Side-chain swaps in a minibinder against a DUF4143 domain-containing protein

The target is a bacterial DUF4143 domain-containing protein.

Target sequence: MARVKAPSRDKMLDYSVQTELGRDAGISQPQVHRFLNLMEASFQAVRLSAYTVNRTRRLIKSPKLYWSDTGLALFLAGEREPRGAHMENLVLTDLLAWRDQQARRPEVLYWRTASGLEVDFVVETPERLLPIEIKAAARVTVADAKGLEAFLQEYSDLSDGALLIYDGKDVFPLTRRVLATPWWRAI

Starting binder sequence: SDEEEIKKLEQPVEEFAEGIFDALSSDDDDDDDDEDEEEERERIKSWATLAKEILTFFLMRRRRRR

Backbone model:
């Protein structure tokens, strides 16, 4: 069975996973692309586009993939659910459901710089950007808001605040512009 | 009740948004902030409205799943 055991490989839900899957499965990149398209059409995978408006930072532009447990098992035997991404998947599912009910067409994107700063989700409306970070931890610190603060600094004309969704109980301002809020399952 | 849980969610968001506005109003940064106070307040209220809509949606979906 396939082995994705190195820490740098276990939790990758981005475009580089497509390349690794092709190598690990011994199939071509066109075959990987066809398979991923079928998985998405059957709701076994979801692609998020990148927010790619460049300013001072070089951005990653490849899509980010979120797998269902079944889809991941087809390529990575022994991996029933991507570790560290479970809460992200549940939030994404609800966020996409919210998006699909809006009359205005908001988008749900992600943001990642070449240097490794990341925001899990960026909600884009015609007027505003709302960055959202997910932390599967009951306690959070200012360090956990690093990606959000970098995003707010880059796009301060489009976003006035950010949400950090975590696995605790209290709603509180983690920083001046980052509000920590419980994941709804915890409350 | 649903209304109480929604209020408990909305109030901290609104208080947080007021904190953002208060910090910007007391900041004497004279860079390119030529926008009047009313426009800035409306921007921050728009953010709070979006945040509340999303979080309230999450709360209501979670309750149906339980």
């Amino acid at each position: 069975m396939a082995r994705v055991k190195a820490p740098s490989r276990d939790k990758m839900l981005d475009y580089s996973v497509q390349t690794e899957l092709g190598r690990d499965a011994g199939i071509s990149q066109p075959q990987v692309h066809r398979f991923l398209n079928l998985m998405e059409a059957s709701f076994q995978a979801v692609r998020l586009s990148a927010y790619t408006v460049n300013r001072t930072r070089r951005l990653i532009k490849s899509p980010k993939l979120y797998w269902s447990d079944t889809g991941l098992a087809l390529f990575l035997a022994g991996e029933r659910e991507p570790r560290g991404a479970h809460m992200e998947n549940l939030v994404l599912t609800d966020l996409l459901a919210w998006r699909d009910q809006q009359a205005r067409r908001p988008e749900v994107l992600y943001w990642r710089t070449a240097s490794g700063l990341e925001v899990d989700f960026v909600v884009e409306t015609p007027e505003r950007l709302l960055p959202i970070e997910i932390k599967a931890a009951a306690r959070v610190t200012v360090a956990d808001a690093k990606g959000l603060e970098a995003f707010l600094q880059e796009y301060s004309d489009l976003s006035d605040g950010a949400l950090l969704i975590y696995d605790g109980k209290d709603v509180f301002p983690l920083t001046r512009r980052v509000l920590a809020t419980p994941w709804w399952r915890a409350i | 009740s649903d209304e109480e849980e929604i209020k408990k969610l909305e109030q901290p968001v609104e208080e947080f948004a007021e904190g953002i506005f208060d910090a910007l109003s007391s900041d004497d940064d004279d860079d390119d902030d030529d926008e009047d106070e009313e426009e800035e307040r409306e921007r921050i209220k728009s953010w709070a409205t979006l945040a509340k809509e999303i979080l309230t949606f999450f709360l209501m979906r979670r309750r149906r799943r339980r």

Every structure and outcome described here is computed, and none is measured.

1. K7→Q/L24→D/E53→S leaves predicted binding about the same. On the binder's first helix, D24 forms salt bridges with target R176 and R177, which leucine did not reach, while position 7 stays out of contact. On the second helix, S53 hydrogen-bonds to target W98. These new polar contacts bring no evident gain, and the starting design remains the current lead.

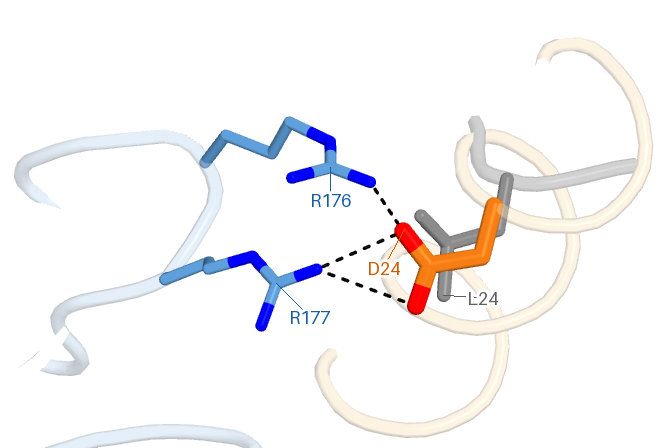
L24→D beside target R176 and R177, with the old side chain in gray, the new one in orange and target residues in blue. Only one of the repeated predictions is pictured each time, with dashes for its possible hydrogen bonds; the discussion ignores those that don't recur across predictions.

2. L9→F/P12→F/E53→D/F57→Y is expected to reduce affinity. Binder F9 reaches target V171, P182 and I187, F12 keeps proline's contact with V171, and D53 only grazes W98. Y57 lies against target A97, W98 and Q101 as phenylalanine did. Binder V13 loses target L179, but the contacts offer no clear explanation for the decline.

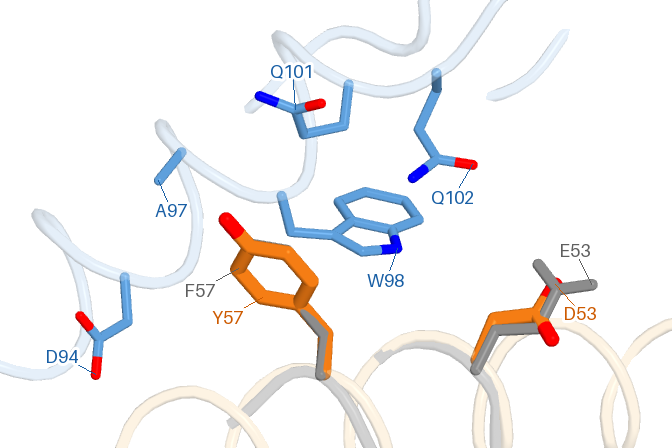
F57→Y and E53→D near target A97, W98, Q101 and Q102.

3. With L9→S/V13→M/A23→Y/R61→L, computed binding goes down sharply. Binder R61 formed a salt bridge with target D94; leucine still touches that aspartate but cannot pair with its charge. M13 loses valine's contact with target L179, S9 makes no lasting contact, and Y23 stays against R176. The missing salt bridge is a plausible cause, though it is not tested alone.

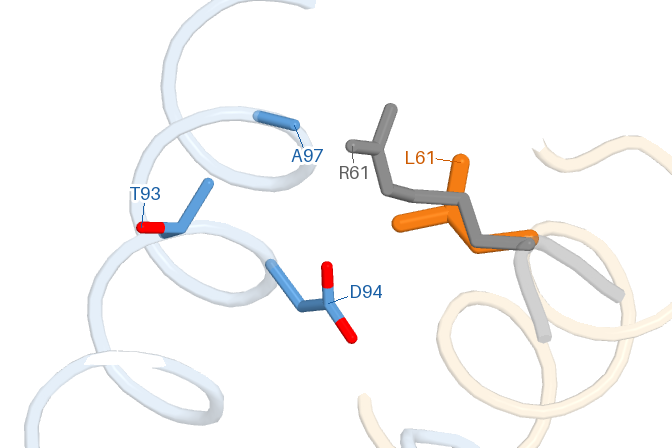
R61→L beside target T93, D94 and A97.

4. F16→Q/S46→Q/W47→F/R61→E is predicted to destabilize the complex greatly. Binder F16 nestled against target P173 and the stretch from R176 to L179, whereas glutamine touches only V171. E61 puts a negative charge beside target D94, probably turning attraction into repulsion. F47 stays against target L130 but lacks tryptophan's hydrogen bond to the G161 backbone, and position 46 still only brushes R128.

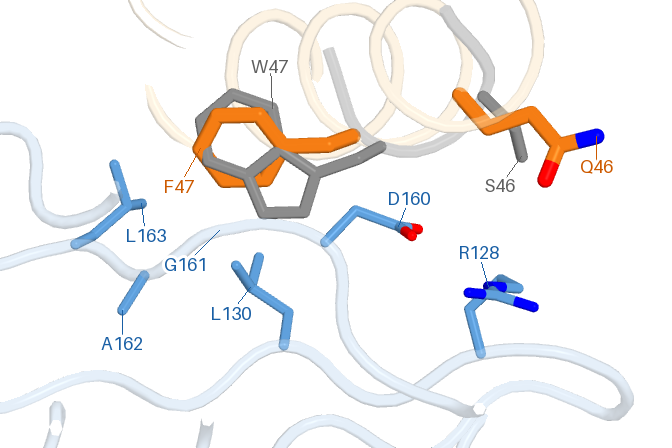
W47→F and S46→Q near target R128, L130, D160 and G161.

5. P12→M/F16→K/I54→V/R62→M is far less likely to bind, by the model, and no reliable bound structure emerges. The old contacts suggest what is at stake. Lysine replaces the binder's well-packed ring at 16, and valine shortens the side chain that meets target L95, W98 and V123. Methionine cannot reproduce R62's side-chain hydrogen bond to the backbone of target W184.

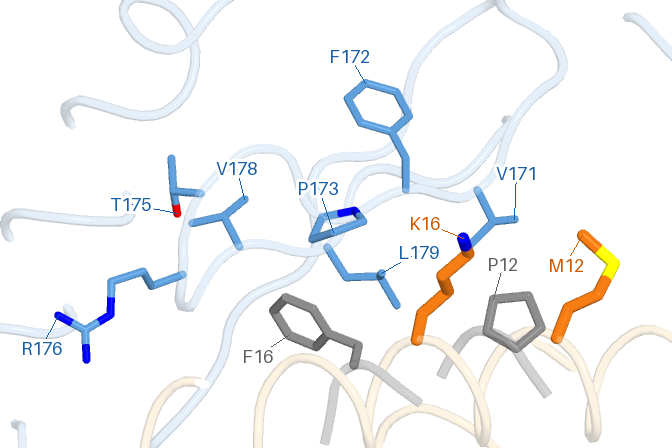
F16→K and P12→M near target V171, P173, R176 and L179.

6. For R43→Y/L55→H/F57→L, predicted binding is much weaker, and the model cannot place the binder with confidence. The swaps remove R43's salt bridge to target D160 and the ring that covered target A97, W98 and Q101. They also put a polar histidine where binder L55 met target L163 and T181, which may suit that largely nonpolar surface poorly.

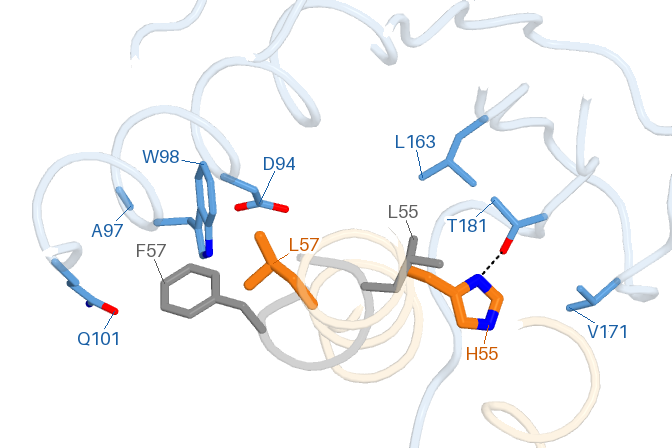
F57→L and L55→H near target W98, Q101, L163 and T181.

7. F16→Y/I54→F/R61→H is expected to reduce affinity severely, again with no dependable bound structure. Tyrosine adds a hydroxyl to the binder's ring at 16, and phenylalanine may be too bulky for isoleucine's place among target L95, W98 and V123. Histidine, shorter than arginine and mostly neutral, is an unlikely partner for target D94.

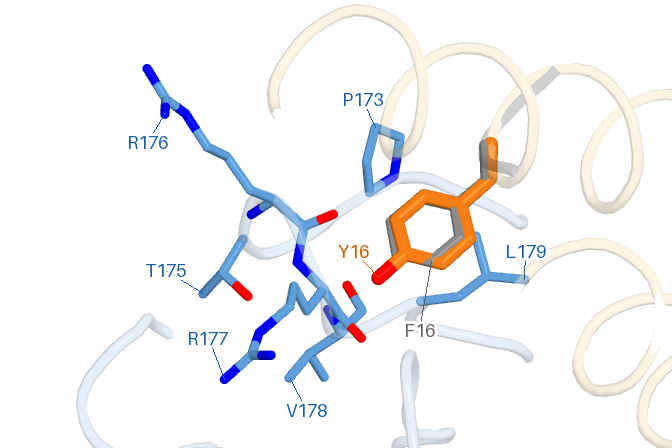
F16→Y beside target P173 and residues T175 to L179.

8. Computed binding falls steeply with L9→N/F16→Y/L59→A. Binder Y16 keeps most of phenylalanine's packing and adds hydrogen bonds to the target backbone from T175 to V178. However, N9 and A59 give up the leucines' light contacts with target T181 and W184, and binder A23, R43 and W47 each lose some packing. The hydrogen bonds may not repay the burial of a hydroxyl, or the missing leucines may matter more than their contacts suggest.

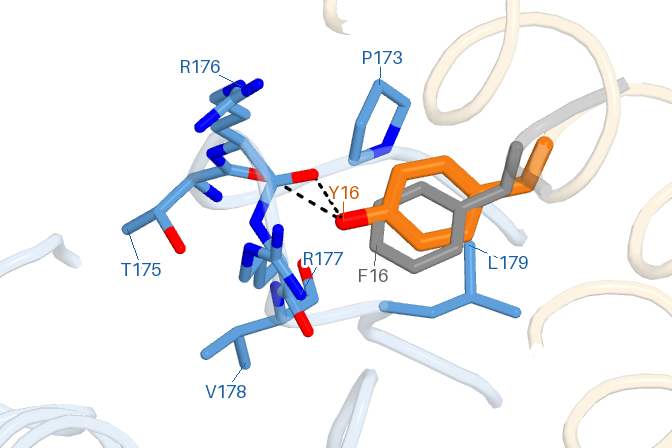
F16→Y with target P173, T175, R176, R177, V178 and L179.

9. V13→L/F16→W/E53→G/F58→M is predicted to destabilize the complex substantially. Binder W16 reaches target G161 but leaves P173 and R176. M58 keeps target D94, L95 and I165 while losing V91 and W184, so it seems to fill the hydrophobic site less completely than phenylalanine. L13 preserves the contact with target L179, and glycine at 53 may loosen the second helix.

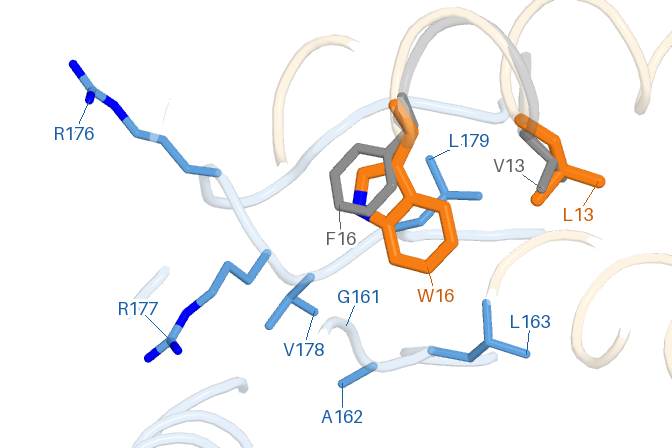
F16→W and V13→L near target G161, R176, R177 and L179.

10. I20→L/F57→K/R66→L has no clear effect on predicted affinity. Binder K57 still lies along target A97 and W98 and now hydrogen-bonds to Q101, suggesting that a long chain with a polar tip can stand in for the ring. L20 settles against target D160, G161 and R177, and L66 has no lasting contact. Some packing is lost at binder V13, W47 and I54, and the starting design stays the current lead.

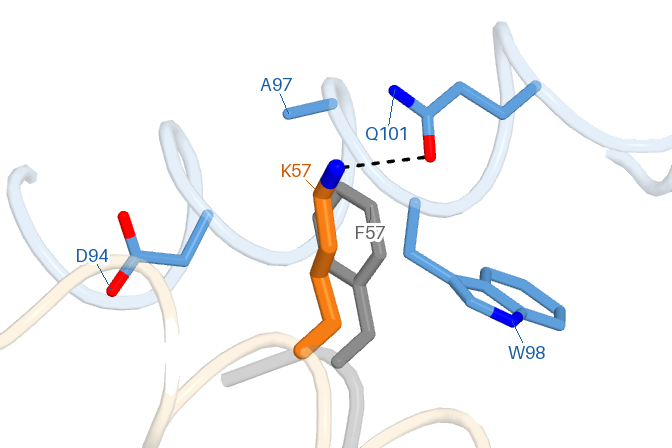
F57→K beside target A97, W98 and Q101.

11. A23→K/L55→Y/R61→N/R65→S makes predicted binding much weaker. Both binder salt bridges to target D94 disappear: N61 makes no lasting contact, and S65 hydrogen-bonds to target R185 instead. K23 brings a positive charge close to target R176, and Y55 trades L163 and T181 for W184. Poorer charge matching and displaced packing may both contribute.

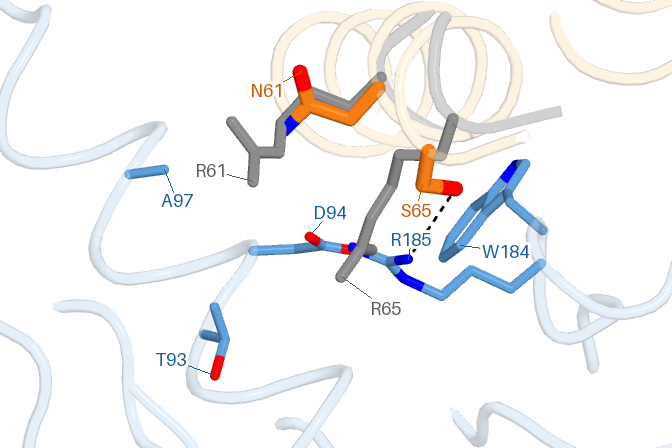
R61→N and R65→S near target D94, W184 and R185.

12. By the model, E53→I/L55→T/F57→P/R62→S is much less likely to bind, and its position on the target is uncertain. Proline at 57 removes a ring from target W98 and probably disrupts the binder's second helix. Threonine offers target L163 less hydrophobic surface than leucine did, and serine is probably too short for arginine's hydrogen bond to target W184.

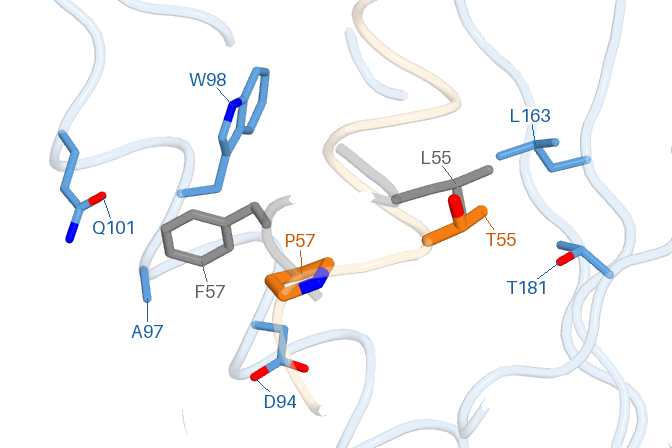
F57→P and L55→T near target W98, Q101, L163 and T181.

13. S46→N/A51→H/R65→I lowers computed binding markedly. Binder I65 loses arginine's salt bridge to target D94, and N46 no longer brushes R128. H51 touches target L163 as alanine did, but binder W47 and I54 lose A162 and V123, respectively. A rigid, polar ring may fit badly among these nonpolar neighbors.

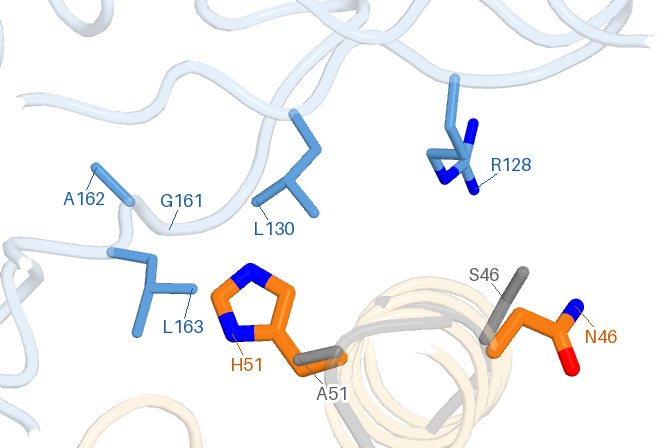
A51→H and S46→N near target R128, L130, A162 and L163.

14. P12→Q/W47→F/A51→L is expected to enhance affinity. Binder L51 reaches target L130 as well as L163, while F47 lies against L130, D160 and G161 without tryptophan's hydrogen bond. Q12 keeps the contact with target V171. Binder L9 and L55 gain target W184, although V13, F16 and R43 lose some packing. The smaller ring may make room for leucine, but W47→F also appeared in variant 4, which fared badly, and no swap is isolated. This variant becomes the current lead.

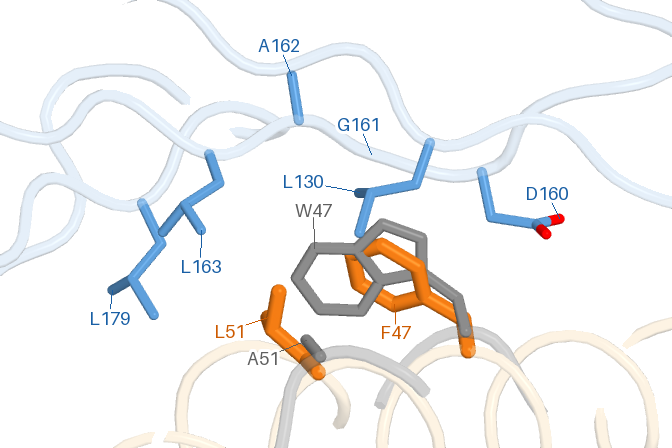
W47→F and A51→L near target L130, D160, G161 and L163.

15. With R43→N/S46→T/R62→A/R63→Q, predicted binding is stronger than for the current lead. Binder R43 sat near the like charge of target R128; now the neutral N43 and T46 both rest against that arginine. A62 keeps target W184 but leaves R185, and position 63 remains out of contact. Binder I54 regains target L95 and V123, and F16 regains R176, while L51 loses L130. Relief of repulsion near the target's arginines is a reasonable inference. These swaps join those of variant 14 in the current lead.

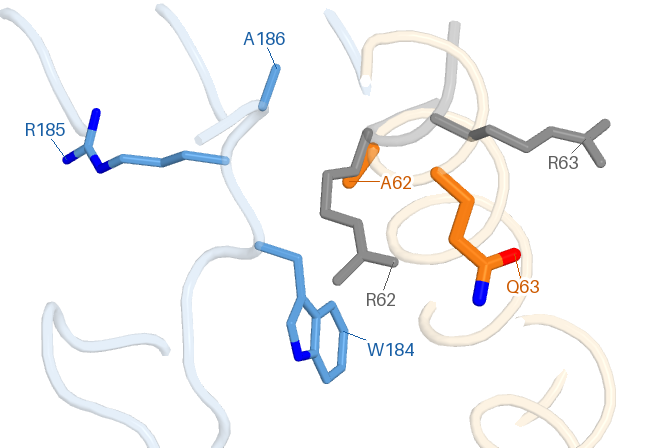
R62→A and R63→Q near target W184, R185 and A186.

16. Q12→R/F16→A/A62→K sends computed binding far below that of the current lead, with no trustworthy bound structure. Alanine strips away the binder ring that met target P173 and R176 to L179, probably leaving a gap. R12 puts a charge where glutamine touched target V171, and K62 restores one near W184 and R185. The current lead is kept.

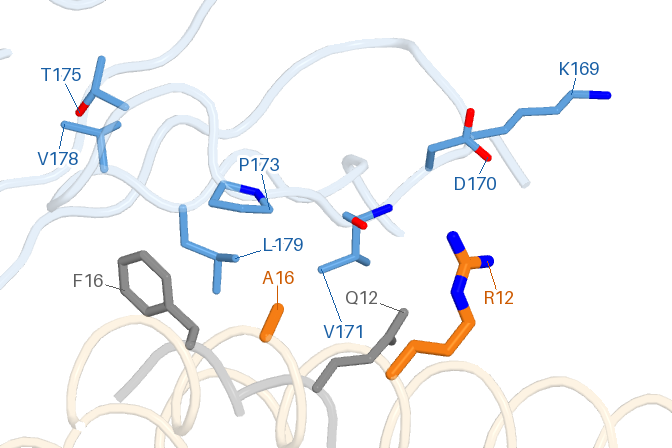
F16→A and Q12→R near target V171, P173, V178 and L179.

The best design overall is variant 15, which carries P12→Q/R43→N/S46→T/W47→F/A51→L/R62→A/R63→Q. Its interface is modelled with confidence, and it is predicted to bind more strongly than the starting design.

Final binder sequence: SDEEEIKKLEQQVEEFAEGIFDALSSDDDDDDDDEDEEEERENIKTFATLLKEILTFFLMRAQRRR

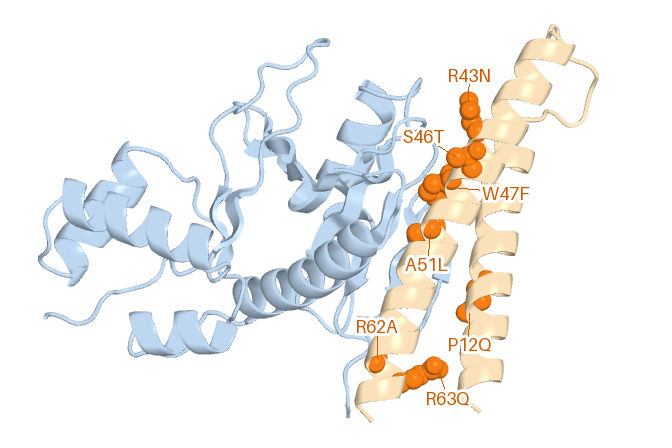
The final complex, with the target in pale blue, the binder in pale orange and side chains that differ from the start as orange spheres.

The predictions favor a hydrophobic face on the binder's second helix: F47, L50, L51, I54, L55 and F58, covering target V91, L95, W98, V123, L130, L163, I165 and W184. On the first helix they favor phenylalanine at 16, against target P173 and R176 to L179. Every variant that replaces it, even with another aromatic, has much weaker predicted binding. The same holds for changes to binder I54, L55 and F58, although swaps always came in groups, so individual roles remain inferences.

Around this core, the predictions favor arginines at binder positions 61 and 65 to pair with target D94, and compact neutral residues at 43, 46 and 62, near target R128 and W184. Position 57 appears to accept lysine as well as phenylalanine. They argue against a negative charge facing D94, added positive charge beside the target's arginines, polar side chains at 51 or 55, and proline within the second helix. Extra hydrogen bonds or peripheral salt bridges alone are not a reliable sign of stronger predicted binding.